# Side-chain changes in a minibinder against phosphoglycerate mutase

The target was 2,3-bisphosphoglycerate-dependent phosphoglycerate mutase from Actinomycetes.

Target sequence: MTPLVLLRHGESTANAGDVFAGHLDVPLTPAGVLEAHAAAAALAGWCPDAVHASPLVRASGTAEIVGSRLAPGVAVERHAALVERHYGVLQGLRRADARARFGAESVACWRRSPAGVPPGGESLEMLHERLRPYWLEVLMPRLESGRSVLVVAHGNSLRMLLAHVSGLELCDAIAVEIPTAAPLRPEVRLPAR

Starting binder: SSMSEEEEDRALEEIIKDARELYRELRRNVDKADERERRRARRVLRAMRALLREYERRKRARQ

This is the structural model for those sequences.
């Protein structure tokens, strides 16, 4: 029995354009919609008790597609804690333009170091911290009660959620590859009774 | 309020039809496509194949 599946949204227009989206509410591309249907097919036969999603349309749209096929009648619960990392001044910029404007080293630091903060945005550490109440107060109790959950969110929010769920160091979680619409079945580390 | 199995199969068939059309459009331009466009074409093909496998599995399961 699979207790938890983590799913990154399908391709968005920002992914296709190599643009930092963050909190920008960009939609799925037609390819991203097809990826969501393929993810539902890959999970066929699994009926989660709950479906959680980021309220950003690329994630909630993916969750509606997948959830309606896996668990008809289970509403998608939107959780603001699941929104993508806020990329501050980078939001809306193509990655090449961001590197030209701010320097490649600054952009790399902001993207990958735990503490690096793009101006006006969040570090990965900040994202990890804002996910903690969702993990401790929402997700973990449901998993402890024996309920199964599908969580649909974003690349960085899922990496940082994975750090909570599997007890990873942040540097290890940051390195996890999370392709669009590829279901991830993490090891869930629950506290002892 | 849930769809019947026949309604779900028709919906899946329509999605597959749309996927084939999108793939044909991407494939017509593959030689001129940059790497992003080729990655998108590969993702579309992979998604279409996964949907066809699911459709076939559902039909076999019903017998």

The structures and binding effects described here may be plausible, but all were computed and none measured.

## The start of helix 2 and the patch around target H37

The first variant carried R36H, early in binder helix 2. The arginine had formed a salt bridge with target D18 and a hydrogen bond to the backbone of target N15. The edit was predicted to be advantageous and entered the working design. Histidine gave up the salt bridge but hydrogen-bonded to the backbone at target N15 and A16, while resting against target A16 and D18. A compact polar ring probably suited this stretch of backbone better than a long, flexible chain.

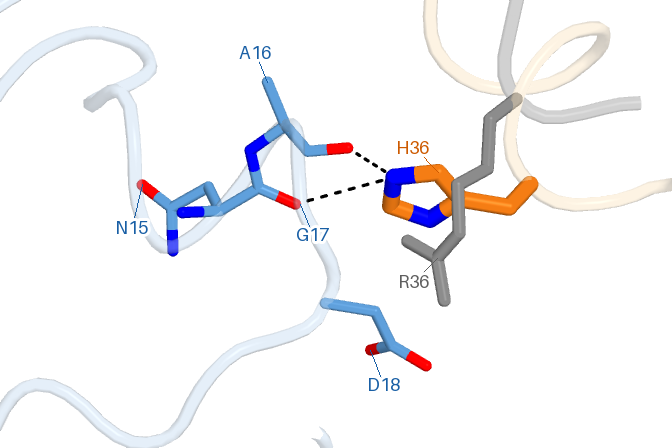
R36H beside target N15, A16, G17 and D18, with the old side chain in gray, the new one in orange and target residues in blue. In every panel, a dashed line is a polar contact in that particular model; only those that persist from model to model count as bonds in the text.

Next came I15N in helix 1, together with A50P and L51F in helix 2. Binder I15 had touched target H37, binder A50 had touched target A38, and binder L51 had reached both. The combination was predicted to be very damaging and was dropped. No reliable binding arrangement emerged. Proline inside a helix was a likely culprit because it disrupts backbone hydrogen bonding, but the edits were not separated.

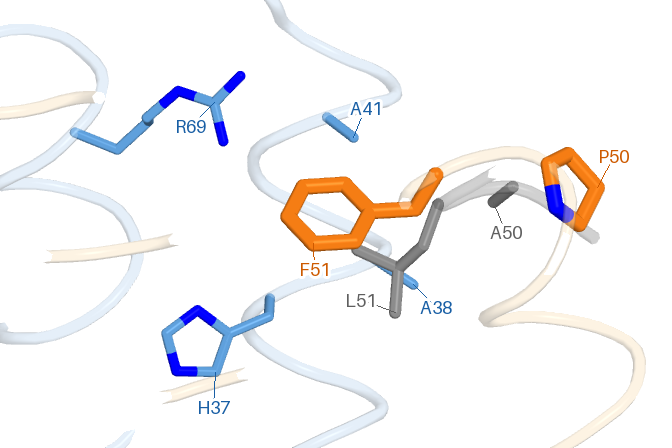
L51F and A50P with target H37, A38, A41 and R69.

A33G changed a binder loop residue that had no consistent contact with the target. Predicted affinity increased, so the edit joined R36H in the working design. Glycine made no lasting contact either, and binder A50 lost its contact with target A38. The contacts did not explain the gain, although glycine may have eased the turn between the helices.

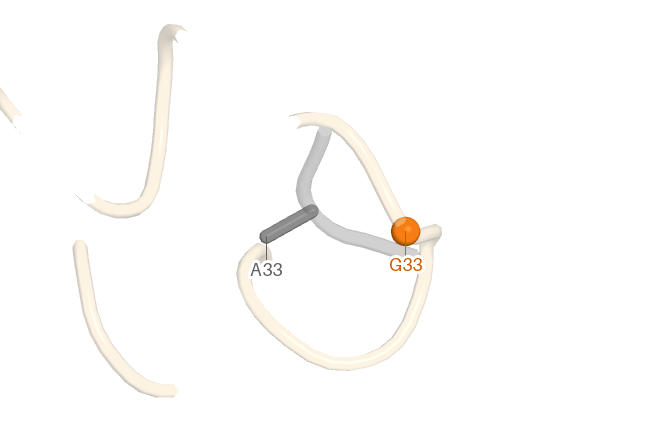
A33G in the binder loop, with no target residue near enough to draw.

In the middle of helix 2, A47L replaced an alanine that lay against target E35. The modelled interface deteriorated sharply, and alanine stayed. Leucine reached target L34 as well as E35, so touching more of the target was no guarantee of a better fit. Its bulk may have kept the neighboring side chains from seating properly.

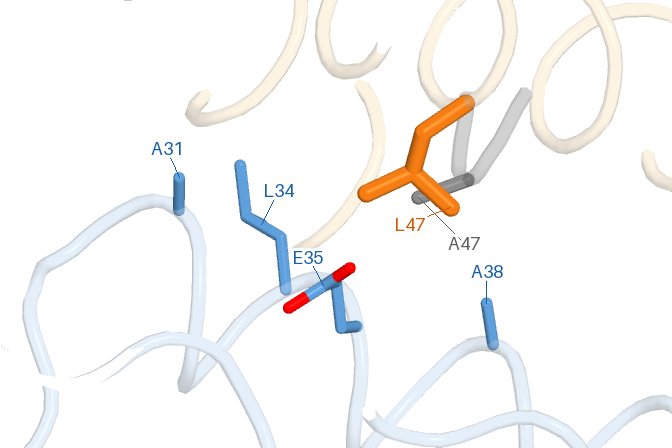
A47L with target A31, L34, E35 and A38.

I15A trimmed the helix 1 side chain that leaned on target H37. The edit was predicted to be tolerated, with essentially no change, and the working design kept isoleucine. Alanine only grazed target L34, which suggested that the contact from this position to target H37 contributed little.

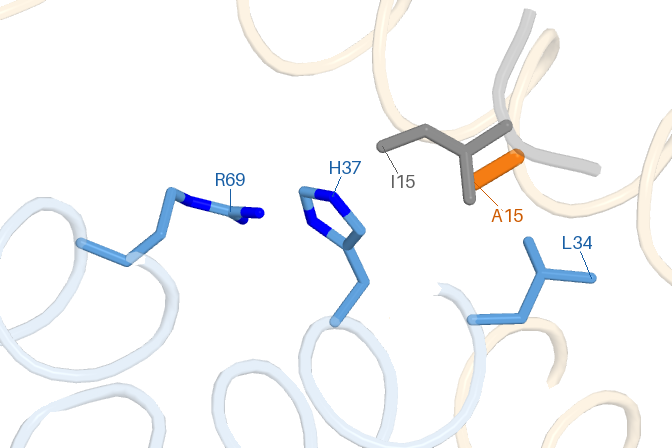
I15A with target L34, H37 and R69.

## Around target E11 and L34

Binder R43, on helix 2, formed a salt bridge with target E11, and the next variant carried R43K. This was expected to reduce affinity and was not kept. Lysine made only glancing contact with target E11, E35 and T180. Positive charge alone was apparently insufficient, perhaps because the bridge needed arginine's longer reach and broad guanidinium group.

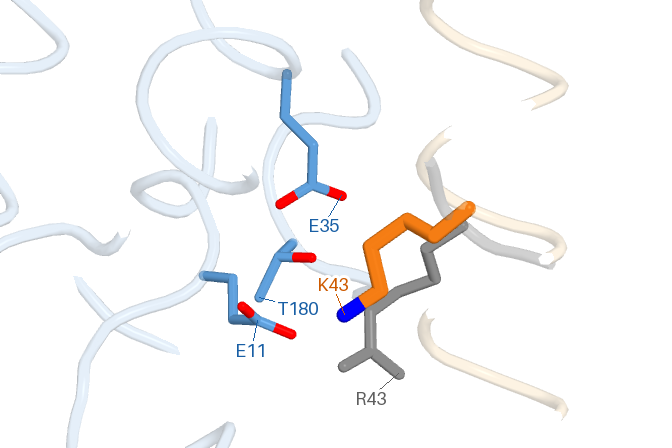
R43K with target E11, E35 and T180.

A19Q put a longer, polar side chain on helix 1, where alanine had met target L34. It was predicted to destabilize the complex greatly and was set aside. Glutamine still touched target L34, but binder L22 lost target P30 and L34, and binder H36 no longer rested against target A16. New contacts from binder R43 to target T180 and from binder M48 to target L34 did not compensate. The larger residue seemed to have nudged the binder out of position.

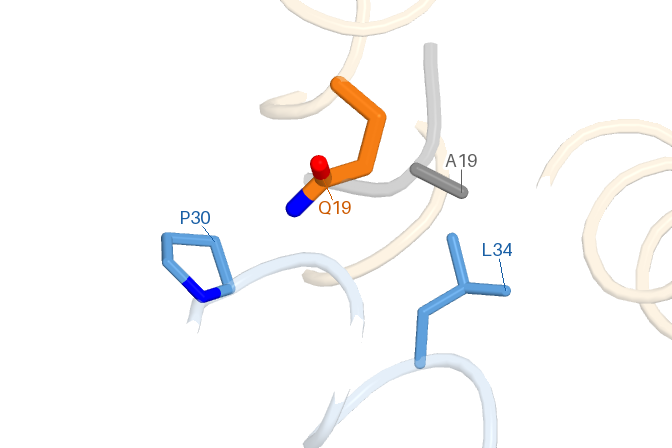
A19Q with target P30 and L34, the old binder superimposed on the new pose.

One position earlier, D18G removed a binder side chain that only brushed target L34. Predicted affinity decreased, and the aspartate was retained. Glycine had no persistent target contact. With so little contact to lose, the cost may have come partly from glycine's tendency to loosen a helix.

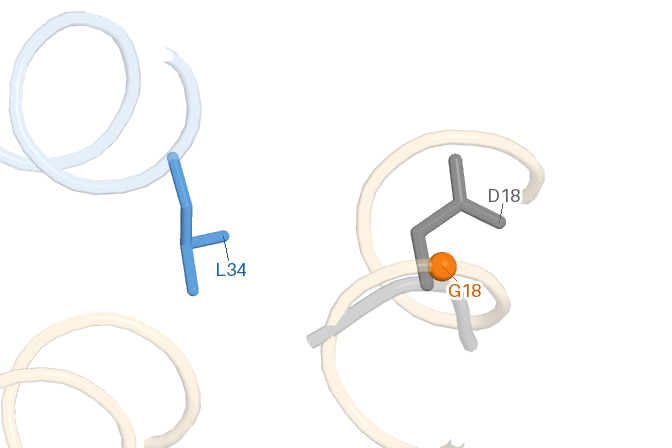
Binder edit D18G beside target L34.

L22N exchanged the helix 1 leucine that covered target P30, A31 and L34 for a small amide. The edit was expected to reduce affinity severely, so leucine remained. The variant could not be placed on the target with confidence. Those target residues form a nonpolar patch, where asparagine would probably shed water without finding good hydrogen-bond partners in return.

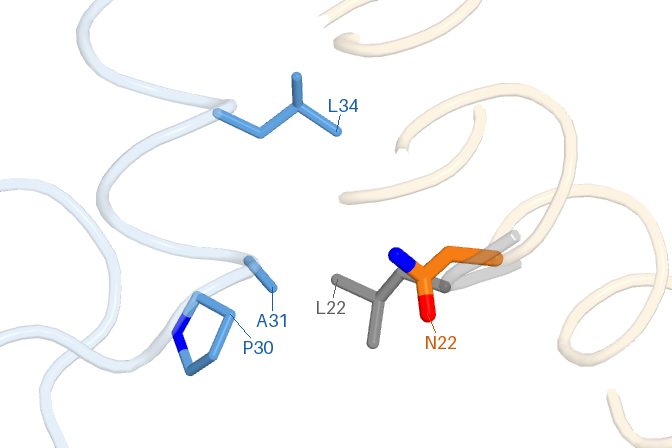
L22N with target P30, A31 and L34.

Back on helix 2, R40H replaced an arginine that lay along target E11 and A16 and formed a salt bridge with the glutamate. Predicted affinity fell steeply, and the edit was discarded. No well-defined complex was obtained. Histidine is shorter and mostly uncharged at neutral pH, so it likely could not maintain the pairing with target E11.

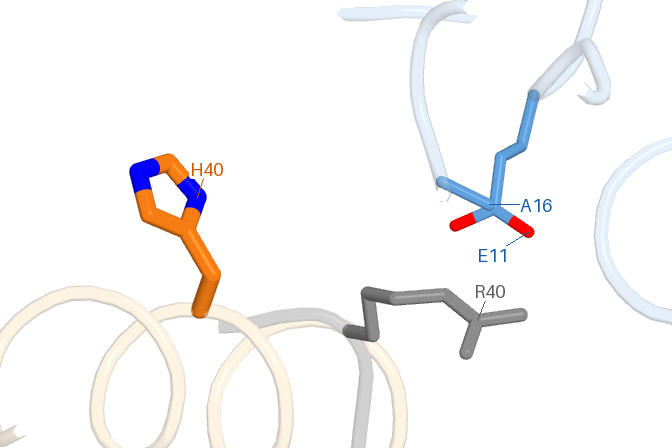
R40H with target E11 and A16, the variant overlaid on the earlier design's pose.

## Along the contact faces of both helices

Another variant combined D18V, R40I and E54M. Binder D18 had skimmed target L34, binder R40 had engaged target E11 and A16, and binder E54, late in helix 2, had touched target A41. Together the edits were predicted to be highly damaging, and none was kept. The binder's placement became uncertain. Isoleucine cannot form a salt bridge, so the result agreed with that of R40H, though the other edits may have contributed.

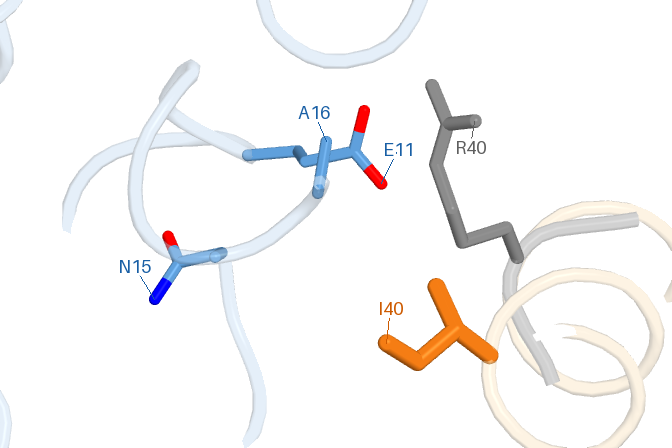
R40I with target E11, N15 and A16, the variant overlaid on the earlier design's pose.

I15T, H36F and A47L were then made together. The isoleucine had contacted target H37, the histidine had hydrogen-bonded to the backbone of target N15 and A16, and the alanine had faced target E35. This set was predicted to destabilize the complex substantially, leaving the working design unchanged. No dependable contacts could be assigned. A47L had already been costly alone, so any further price for phenylalanine's lack of hydrogen-bonding groups remained unknown.

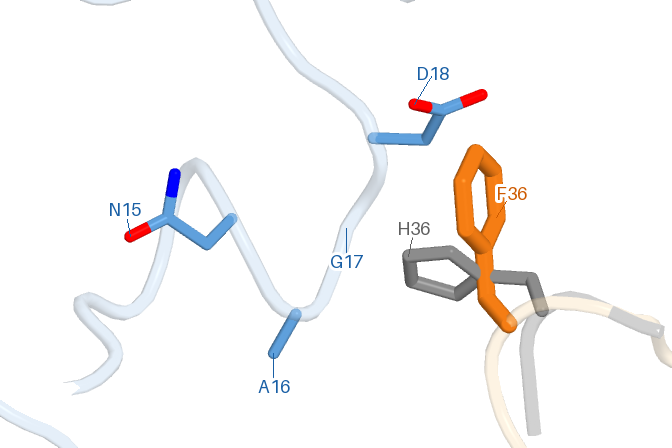
H36F with target N15, A16, G17 and D18, the variant overlaid on the earlier design's pose.

A19I placed a branched hydrophobic residue where the helix 1 alanine touched target L34. Predicted affinity decreased markedly, and alanine was again retained. The variant had no convincing bound position. Since polar glutamine and nonpolar isoleucine both fared poorly here, size looked like the shared problem.

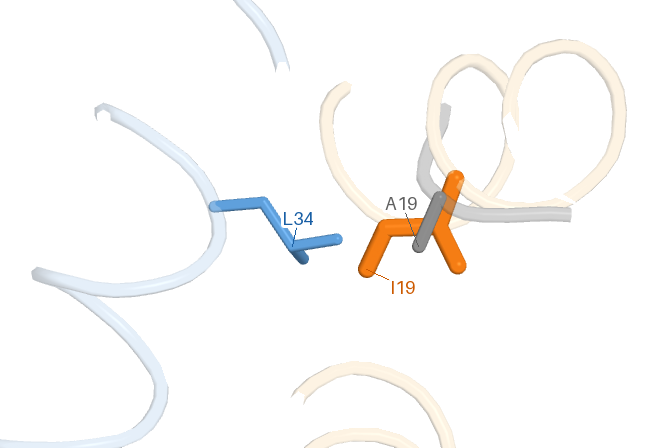
A19I beside target L34.

V44I, L51F and L52I all fell on helix 2. Binder V44 had sat against target A31 and binder L51 against target H37 and A38, while binder L52 had no regular partner on the target. The modelled interface improved greatly, and all three edits entered the working design.

Binder I44 kept the contact with target A31, binder F51 spread across target H37, A38 and A41, and binder I52 stayed out of the interface. Elsewhere, binder D18 settled against target L34, and binder M48 against target L34 and E35. Binder A19, L22 and E54 lost their contacts with target L34, P30 and A41, respectively. Larger nonpolar side chains plausibly gave a closer fit along the target helix, but no single edit could be credited. The result did make L51F a less likely cause of the earlier loss alongside I15N and A50P.

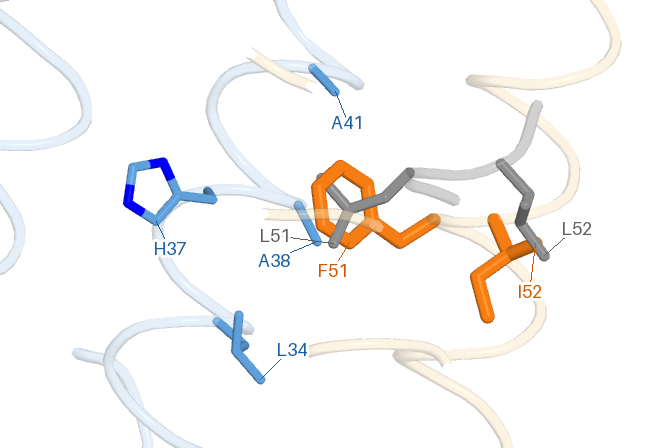
L51F and L52I with target L34, H37, A38 and A41.

## Charged side chains and the aromatic contact

D18N converted the binder aspartate, now resting on target L34, into its neutral amide. The edit was predicted to be strongly damaging and was not adopted. No trustworthy bound structure resulted. A contact with leucine did not explain a preference for negative charge; one possibility was that the aspartate steadied helix 1 by pairing with nearby basic residues in the binder.

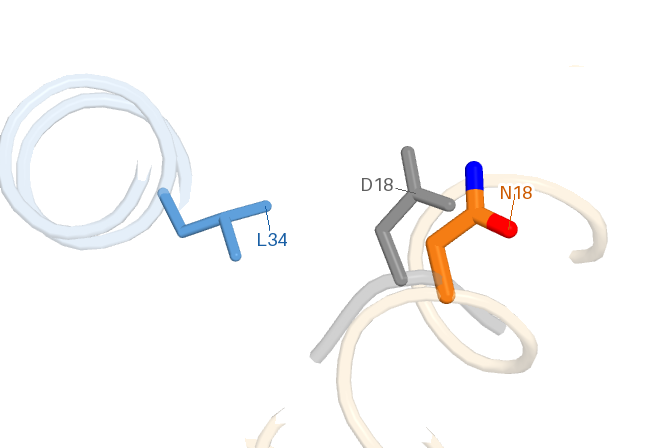
Binder edit D18N beside target L34, the variant overlaid on the earlier design's pose.

The next variant joined L12M on helix 1 with R40K and R43G on helix 2. The leucine had made marginal contact with target R69, and both arginines had formed salt bridges with target E11. The modelled interface deteriorated badly, and the edits were dropped. The binder adopted a different pose, with its M12 against target L34 and its G43 just reaching target V57. Binder K40 paired with target D25 and hydrogen-bonded to the backbone of target P55. Losing the arginines probably released the anchor at target E11.

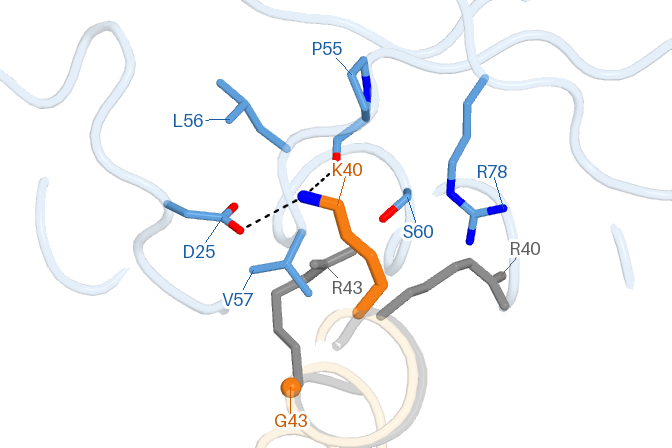
R40K and R43G with target D25, P55, L56, V57, S60 and R78, the old binder superimposed on the new pose.

F51G removed the helix 2 ring that spanned target H37, A38 and A41. A large decrease in predicted affinity followed, so phenylalanine stayed. Where the variant would sit was unclear. Glycine presumably left that patch uncovered while also making the helix more flexible.

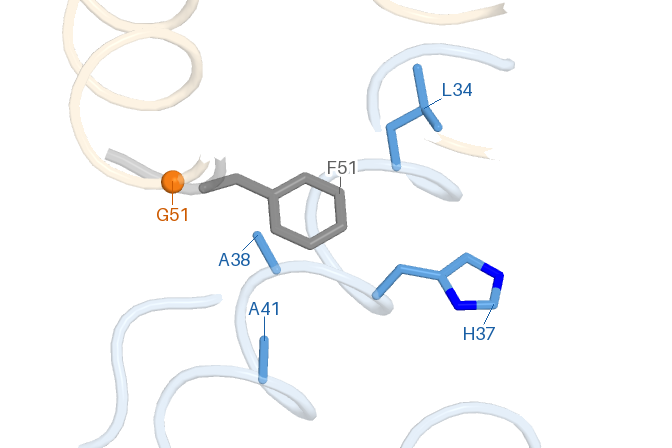
F51G with target L34, H37, A38 and A41, the variant overlaid on the earlier design's pose.

R40K was also made alone, changing the arginine that touched target A16 and bridged to target E11. It was expected to reduce affinity drastically and was not carried forward. The pose again changed, with lysine forming a salt bridge to target D25 and a hydrogen bond to the backbone of target P55. This edit was therefore enough to displace the modelled binder even with its R43 present, suggesting that the site depended on arginine's shape as well as its charge.

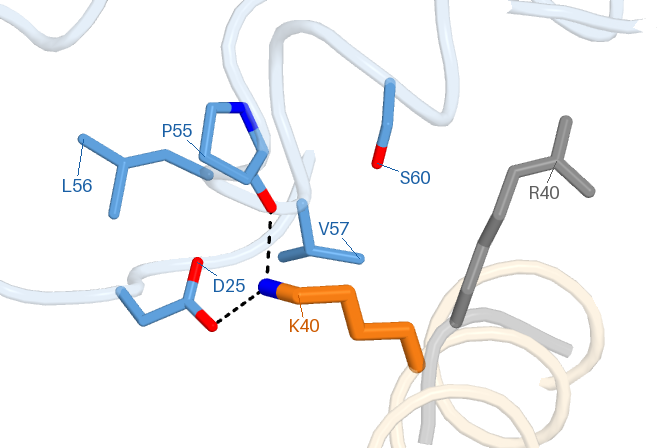
R40K with target D25, P55, L56, V57 and S60, the old binder superimposed on the new pose.

## The interface as a whole

The best design overall carried A33G, R36H, V44I, L51F and L52I. Its interface was modelled with confidence, and its predicted binding was far better than that of the starting binder.

Final binder: SSMSEEEEDRALEEIIKDARELYRELRRNVDKGDEHERRRARRILRAMRAFIREYERRKRARQ

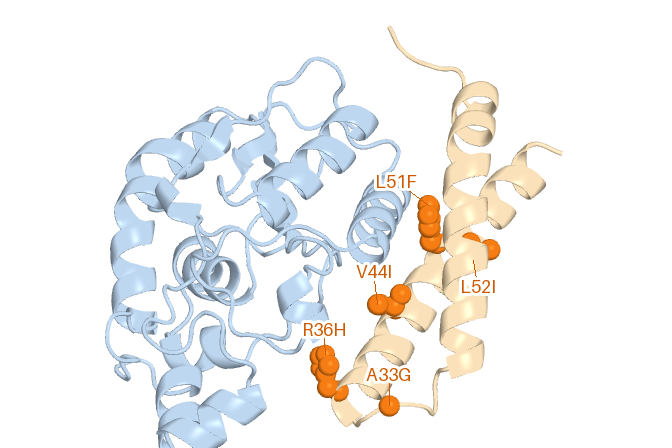
The whole final complex, with the target in pale blue, the binder in pale orange and side chains that differ from the start as orange spheres.

The predictions favored a polar anchor beside a largely nonpolar strip. The anchor called for arginine at binder positions 40 and 43, both paired with target E11, and for histidine at binder position 36, hydrogen-bonded to the backbone of target N15 and A16. The strip relied on binder L22 over target A31 and L34, and on a large hydrophobic residue at binder position 51 over target H37, A38 and A41. Phenylalanine was favored there in combination with binder I44 and I52. Binder M48 also lay in the strip, though it was never varied.

Around those contacts, the predictions preferred alanine at binder positions 19 and 47, aspartate at 18 and glycine in the loop at 33, while position 15 tolerated trimming to alanine. They argued against enlarging binder A19 or A47, making position 22 polar, putting glycine at helical positions 18 or 51, or replacing either anchoring arginine, even with lysine.